The target is a YopX-like domain protein from an unclassified Caudoviricetes virus.

Target sequence: MIEIKFKGTHPQSNVVMAVCVIDWMNNEVYFEHDSDIGYGIEECKLKQFTGLKDKNGVDIYDGDLLKWDSVDLVMECKFELEDCAFVLSNARGKGGAMMNQDYMLNYRVINGD

Starting binder sequence: MSAEEILEEIKRDVERMLAGDYSPYEIANYLMRKANQTKDKELKQAIYEVIEAVAIEEHRREKQ

In silico complex, binder last:
Amino acid sequence: MIEIKFKGTHPQSNVVMAVCVIDWMNNEVYFEHDSDIGYGIEECKLKQFTGLKDKNGVDIYDGDLLKWDSVDLVMECKFELEDCAFVLSNARGKGGAMMNQDYMLNYRVINGD
Amino acid sequence: MSAEEILEEIKRDVERMLAGDYSPYEIANYLMRKANQTKDKELKQAIYEVIEAVAIEEHRREKQ
Repeated sequence: MIEIKFKGTHPQSNVVMAVCVIDWMNNEVYFEHDSDIGYGIEECKLKQFTGLKDKNGVDIYDGDLLKWDSVDLVMECKFELEDCAFVLSNARGKGGAMMNQDYMLNYRVINGD
Repeated sequence: MSAEEILEEIKRDVERMLAGDYSPYEIANYLMRKANQTKDKELKQAIYEVIEAVAIEEHRREKQ
């Protein structure tokens, strides 16, 4: 079963944190530790969980930066519409490399340290 | 065909692709498809390391 979850940037604190509710009908997002206050969806810069984990078991989200530690090269996880898939990109142009769990065990998320 | 022979054939294919008009992502995706064709974990990892080597080479070319 694919786990469906999101993180977002809390509009007042600017801290990235887990989202507990997305209310599409009312255009509201609720964060886990601030669940009584709804924020507009566009304010929260929502990022989707890819379903994959890095070498340390850290969840990989849309927009995350990743590094293969023996290499001085940073990659970005992004959703590529033409492939209908999350891909790993060096931030140049359209496209990217396919991702899967075995391959991603070579990478470490660096933007959520 | 042995894992070593398969890997050497893959590396030769990549060398031809690097000399041609293939994008870095076309090469990486060719390699990922090859990795998906085997259950040999050591071969899979060796192929993933070729993907990384190609990414390094393409990054180096960008600095020129």

All structures and binding changes described here come from computer predictions, not laboratory measurements.

Does Tyr25Arg reduce the binder's affinity for the target?

Result: No, predicted affinity increases. Tyr25, in the binder's second helix, hydrogen-bonds to the target's Ser89 and Asn90 and rests against Gly95 and Gly96. Arginine instead forms salt bridges with the target's Glu82 and Asp83, and its positive charge probably suits this acidic patch. Elsewhere, the binder gains contact with the target's Ala97 and leaves Met98. This mutant becomes the working design, the basis for further changes.

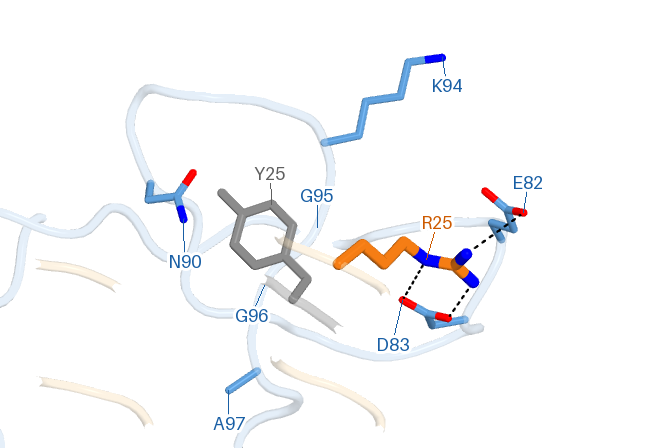
Tyr25Arg near the target's Glu82, Asp83 and Asn90, with the old side chain gray, the new one orange and target residues blue. Dashes in these pictures mark polar contacts in a single prediction; the description keeps to bonds found in a majority of the models.

Is the Met32Gln/Tyr48Phe mutant expected to keep, gain or lose binding?

Result: It is likely to lose much of its binding. The binder's Met32 (second helix) and Tyr48 (third helix) both lean on the target's Tyr103, and Tyr48 also touches Asp102. The mutant cannot be placed reliably on the target. Making methionine polar or removing tyrosine's hydroxyl could each be responsible.

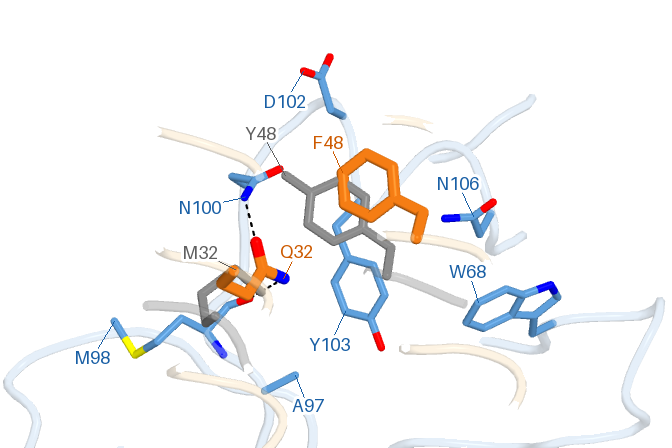
Met32Gln/Tyr48Phe beside the target's Asp102 and Tyr103.

What is the verdict on Glu52Asp?

Result: Unfavourable, with weaker predicted binding. Glu52, in the binder's third helix, lies against the target's Trp68 and Val71 and hydrogen-bonds to Tyr107. Aspartate, one carbon shorter, keeps Trp68 and the hydrogen bond but no longer reaches Val71. This suggests that covering the nonpolar surface matters.

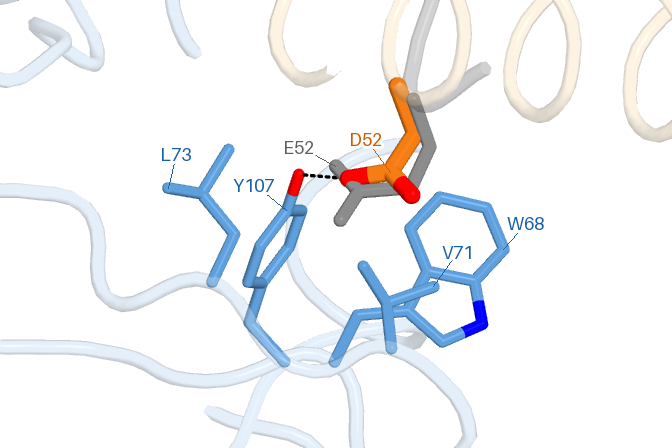
Glu52Asp with the target's Trp68, Val71 and Tyr107.

Does Arg25Ala/Glu58Asp lower affinity?

Result: Yes, modelled affinity falls sharply. Alanine touches the target's Gly95 and Gly96 but cannot form salt bridges with Glu82 and Asp83. In the binder's third helix, Asp58 preserves Glu58's hydrogen bond to the target's Asn90. The missing arginine is therefore the likelier cause, though the changes are not separated.

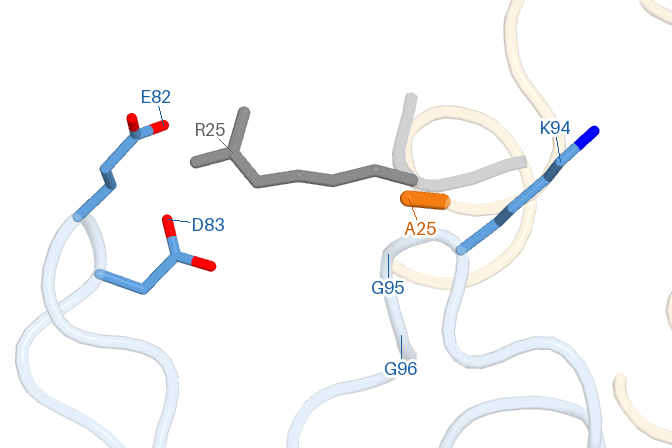
Arg25Ala near the target's Glu82, Asp83, Gly95 and Gly96.

Should Gln45Met/Glu52Asp keep, gain or lose binding?

Result: A large loss is predicted, and no dependable binding arrangement emerges. Gln45, in the binder's third helix, hydrogen-bonds to the target's Asn106, a role methionine is poorly equipped for. Since Glu52Asp alone does less harm, Gln45Met appears to add to the damage.

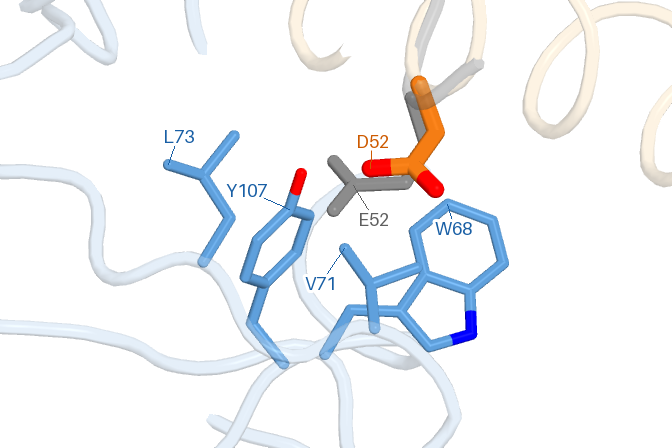
Glu52Asp among the target's Trp68, Val71, Leu73 and Tyr107.

What is the verdict on His59Asp/Lys63Gln?

Result: Favourable, as computed binding improves. Both positions lie toward the end of the binder's third helix. Asp59 keeps histidine's contact with the target's Leu73 and adds a salt bridge to Arg92. Gln63 grazes Arg92, whereas Lys63 had no lasting contact. Adding negative charge and removing positive charge near an arginine could both help, so neither change takes sole credit.

Both enter the working design. In its model, the binder's Glu62 also meets the target's Lys94, and Arg25 pairs with the target's Glu80 and Asp83.

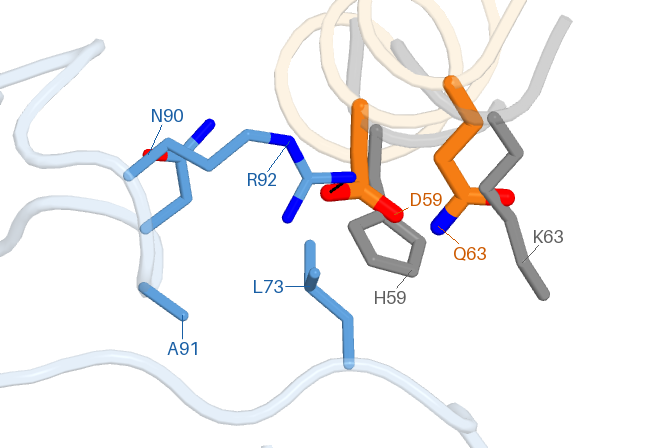
His59Asp/Lys63Gln beside the target's Leu73 and Arg92.

Does Tyr48His/Ile56Leu reduce affinity?

Result: Yes, affinity is predicted to decrease. His48 retains the target's Asp102 and Tyr103 and adds a hydrogen bond to Asn106. Leu56, further along the same binder helix, keeps isoleucine's contact with the target's Val71 and also reaches Leu73. These added contacts do not explain the decline.

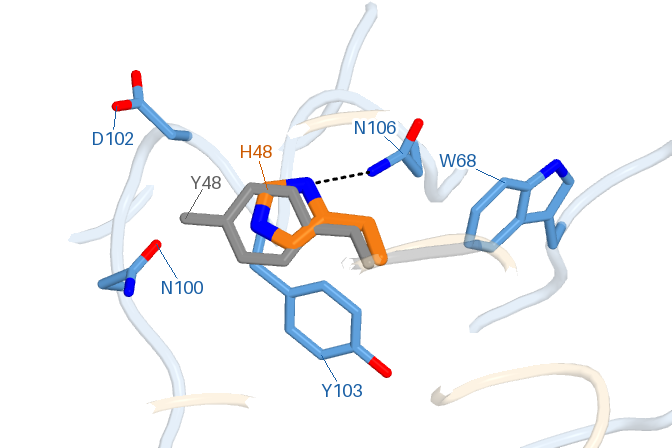
Tyr48His with the target's Asp102, Tyr103 and Asn106.

Is Arg25Gly expected to keep, gain or lose binding?

Result: It is likely to lose binding heavily. The salt bridges to the target's Glu80 and Asp83 vanish, leaving only a faint touch on Gly95 and Gly96. This single change isolates the importance of position 25. Glycine's flexibility may also loosen the binder's helix.

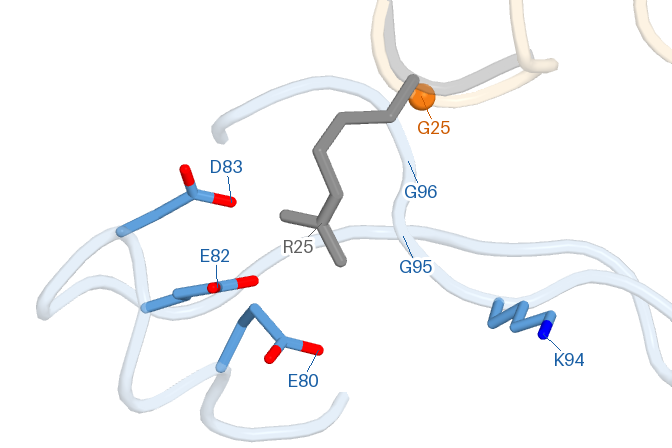
Arg25Gly near the target's Glu80, Asp83, Gly95 and Gly96.

What is the verdict on Arg25Ala/Glu52Gln?

Result: Very unfavourable, with far weaker predicted binding. The binder sits differently on the target. Ala25 lies against the target's Val71, having left the acidic patch. Gln52 keeps Trp68 but trades Val71 and Tyr107 for Tyr103. Losing arginine's anchor may allow this shift, so the mutant says little about glutamine itself.

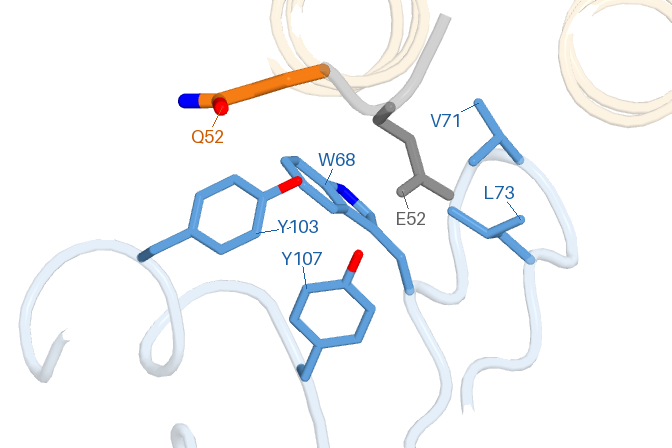
Glu52Gln with the target's Trp68, Val71, Tyr103 and Tyr107.

Does Met32Gly/Tyr48Asn lower affinity?

Result: Yes, computed affinity drops steeply, and the binder's placement becomes uncertain. Glycine has no side chain, and asparagine is much smaller and more polar than tyrosine. Together they probably leave the target's Tyr103 poorly covered.

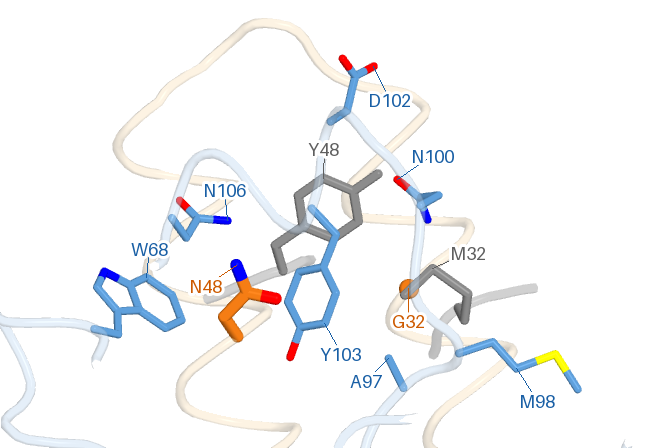
Met32Gly/Tyr48Asn around the target's Asp102 and Tyr103.

Should Pro24Ala/Arg25Gly keep, gain or lose binding?

Result: A large loss is expected. Pro24, in the binder's second helix, rests on the target's Lys94, a contact alanine does not hold. Gly25 again gives up the salt bridges. Because Arg25Gly is already very damaging alone, proline's contribution remains unclear.

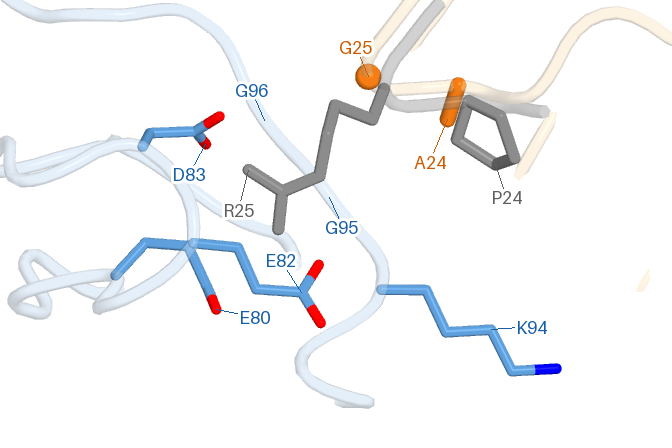
Pro24Ala/Arg25Gly near the target's Glu80, Asp83 and Lys94.

What is the verdict on Arg25Lys?

Result: Unfavourable, with weaker modelled binding, though the loss is smaller than with glycine. Lysine forms salt bridges with the target's Glu82 and Asp83 but lacks arginine's close packing against Glu80. Positive charge seems to supply part of the benefit. Arginine's broad, flat guanidinium group may add better packing and more ways to hydrogen-bond.

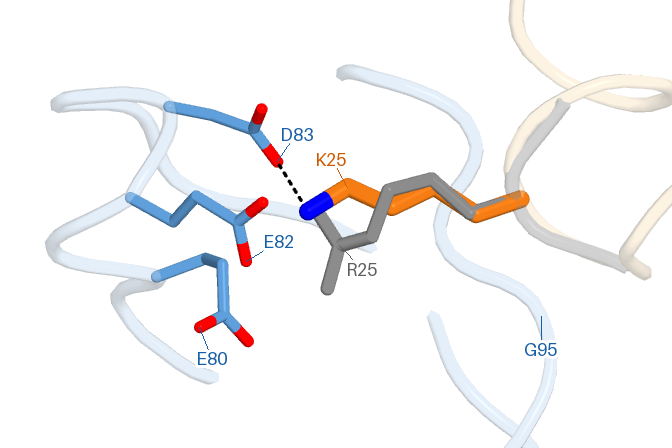
Arg25Lys facing the target's Glu80, Glu82 and Asp83.

Does Arg25Lys/Gln63Ser reduce affinity?

Result: Yes, predicted affinity decreases. Lys25 again pairs with the target's Glu82 and Asp83, while Ser63, like glutamine, only brushes Arg92. The outcome resembles that of Arg25Lys alone, suggesting that the change at 63 matters little.

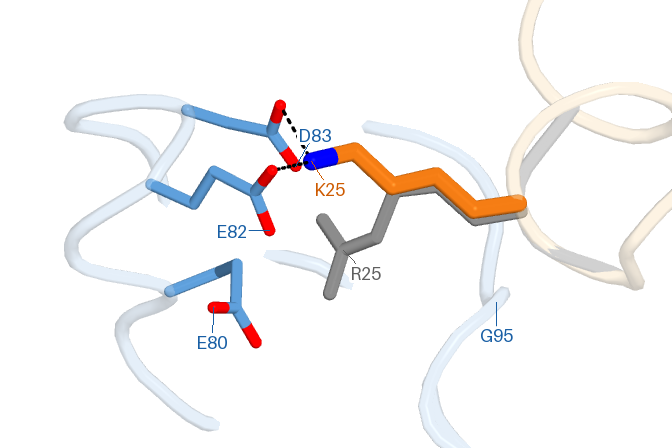
Arg25Lys with the target's Glu80, Glu82, Asp83 and Gly95.

Is Met32Ile/Tyr48Asn expected to keep, gain or lose binding?

Result: It is likely to lose a great deal, and the model finds no convincing fit. Isoleucine keeps position 32 nonpolar, but that is not enough alongside Asn48. Its branched shape may fit the target's Tyr103 poorly, or losing the ring at 48 may be decisive.

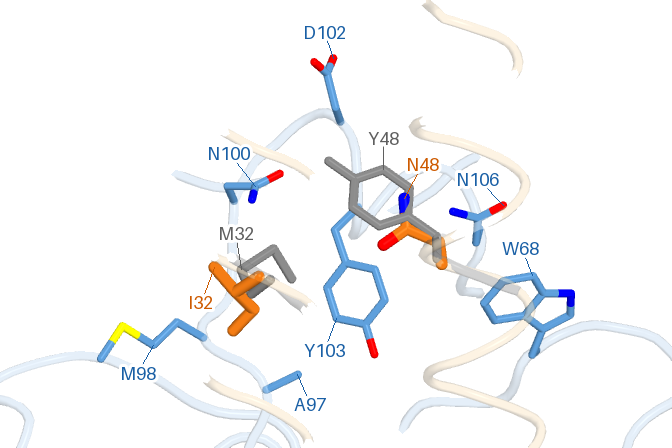
Met32Ile/Tyr48Asn laid onto the working design's pose, near the target's Asp102 and Tyr103.

What is the verdict on Arg25Tyr/Ala28Arg?

Result: Strongly unfavourable for predicted binding. Tyr25 hydrogen-bonds to the target's Asp83 and lies against Gly95 and Gly96, but forms no salt bridge. Arg28, a turn along the binder's helix, touches the target's Ala97 just as alanine does and finds no acidic partner. Positive charge apparently helps only where it can reach the acidic patch.

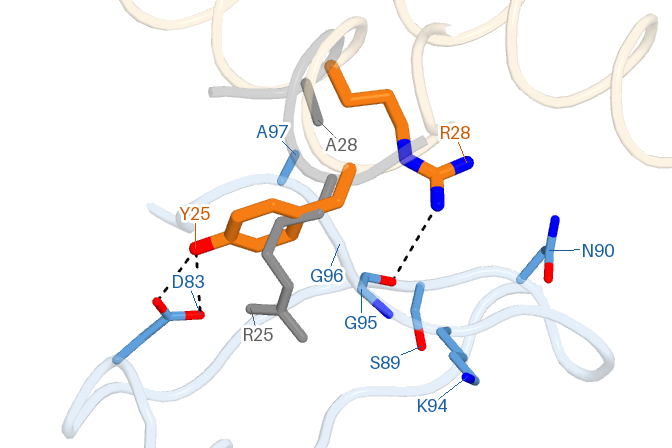
Arg25Tyr/Ala28Arg beside the target's Asp83, Gly95, Gly96 and Ala97.

Does Arg25Ser/Glu62Leu lower affinity?

Result: Yes, modelled affinity falls greatly, with no trustworthy placement of the binder. Glu62, near the end of the third helix, forms a salt bridge with the target's Arg92, hydrogen-bonds to Asn90 and touches Lys94. Neither leucine there nor serine at 25 is charged, so the mutant gives up ionic pairing on both helices. How the loss divides between them is unknown.

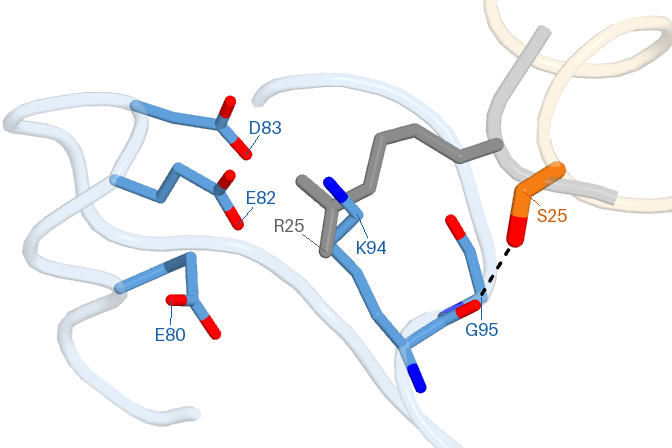
Arg25Ser near the target's Glu80, Glu82 and Asp83.

Should Val14Ala/Glu52Ile keep, gain or lose binding?

Result: It is likely to gain binding. Isoleucine gives up glutamate's hydrogen bond to the target's Tyr107 but stays against Trp68 and Val71, a surface that plausibly prefers hydrocarbon to a charged group. Position 14, in the binder's first helix, has no persistent target contact with either residue. Ile52 is thus the likelier contributor, although an indirect effect of Ala14 cannot be excluded. Both changes are kept.

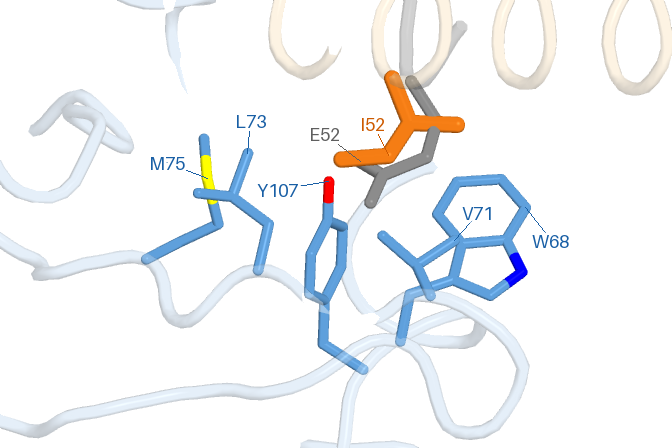
Glu52Ile with the target's Trp68, Val71 and Tyr107.

The best design overall is Val14Ala/Tyr25Arg/Glu52Ile/His59Asp/Lys63Gln. Its interface is modelled with confidence, and its predicted binding is far better than that of the starting binder.

Final binder sequence: MSAEEILEEIKRDAERMLAGDYSPREIANYLMRKANQTKDKELKQAIYEVIIAVAIEEDRREQQ

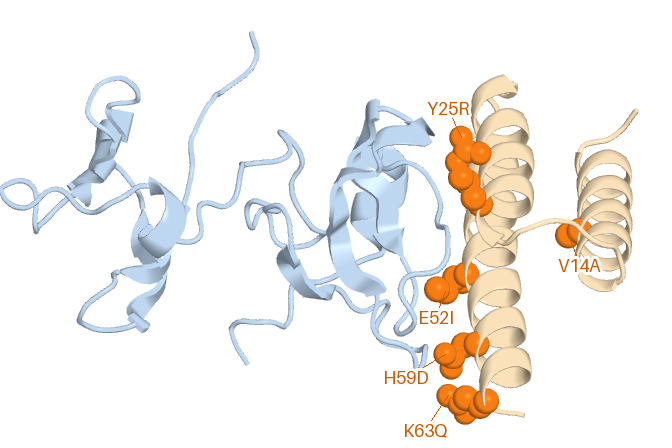
The final complex, with the target pale blue, the binder pale orange and side chains that differ from the start shown as orange spheres.

The predictions favor a binder that matches the target's charged patches and covers its nonpolar surfaces. The clearest preference is for arginine at binder position 25, facing the target's Asp83 and a nearby glutamate (Glu82 in the final model). Lysine is a partial substitute, and every mutant that replaces this arginine with an uncharged residue fares far worse. Near the target's Arg92, acidic side chains are favored. The binder's Glu62 forms a salt bridge there, while Asp59, which does so when first introduced, retains only its contact with Leu73 in the final model.

For the target's Trp68 and Val71, the predictions favor nonpolar side chains large enough to cover the surface, as the binder's Ile52 and Ile56 do. Around the target's Tyr103, they favor keeping Met32 and Tyr48, with Gln45 hydrogen-bonding to Asn106, although these positions are only tested in paired changes. They argue against shortening position 52 to aspartate, replacing Met32 and Tyr48 together, or moving the arginine from position 25 to 28.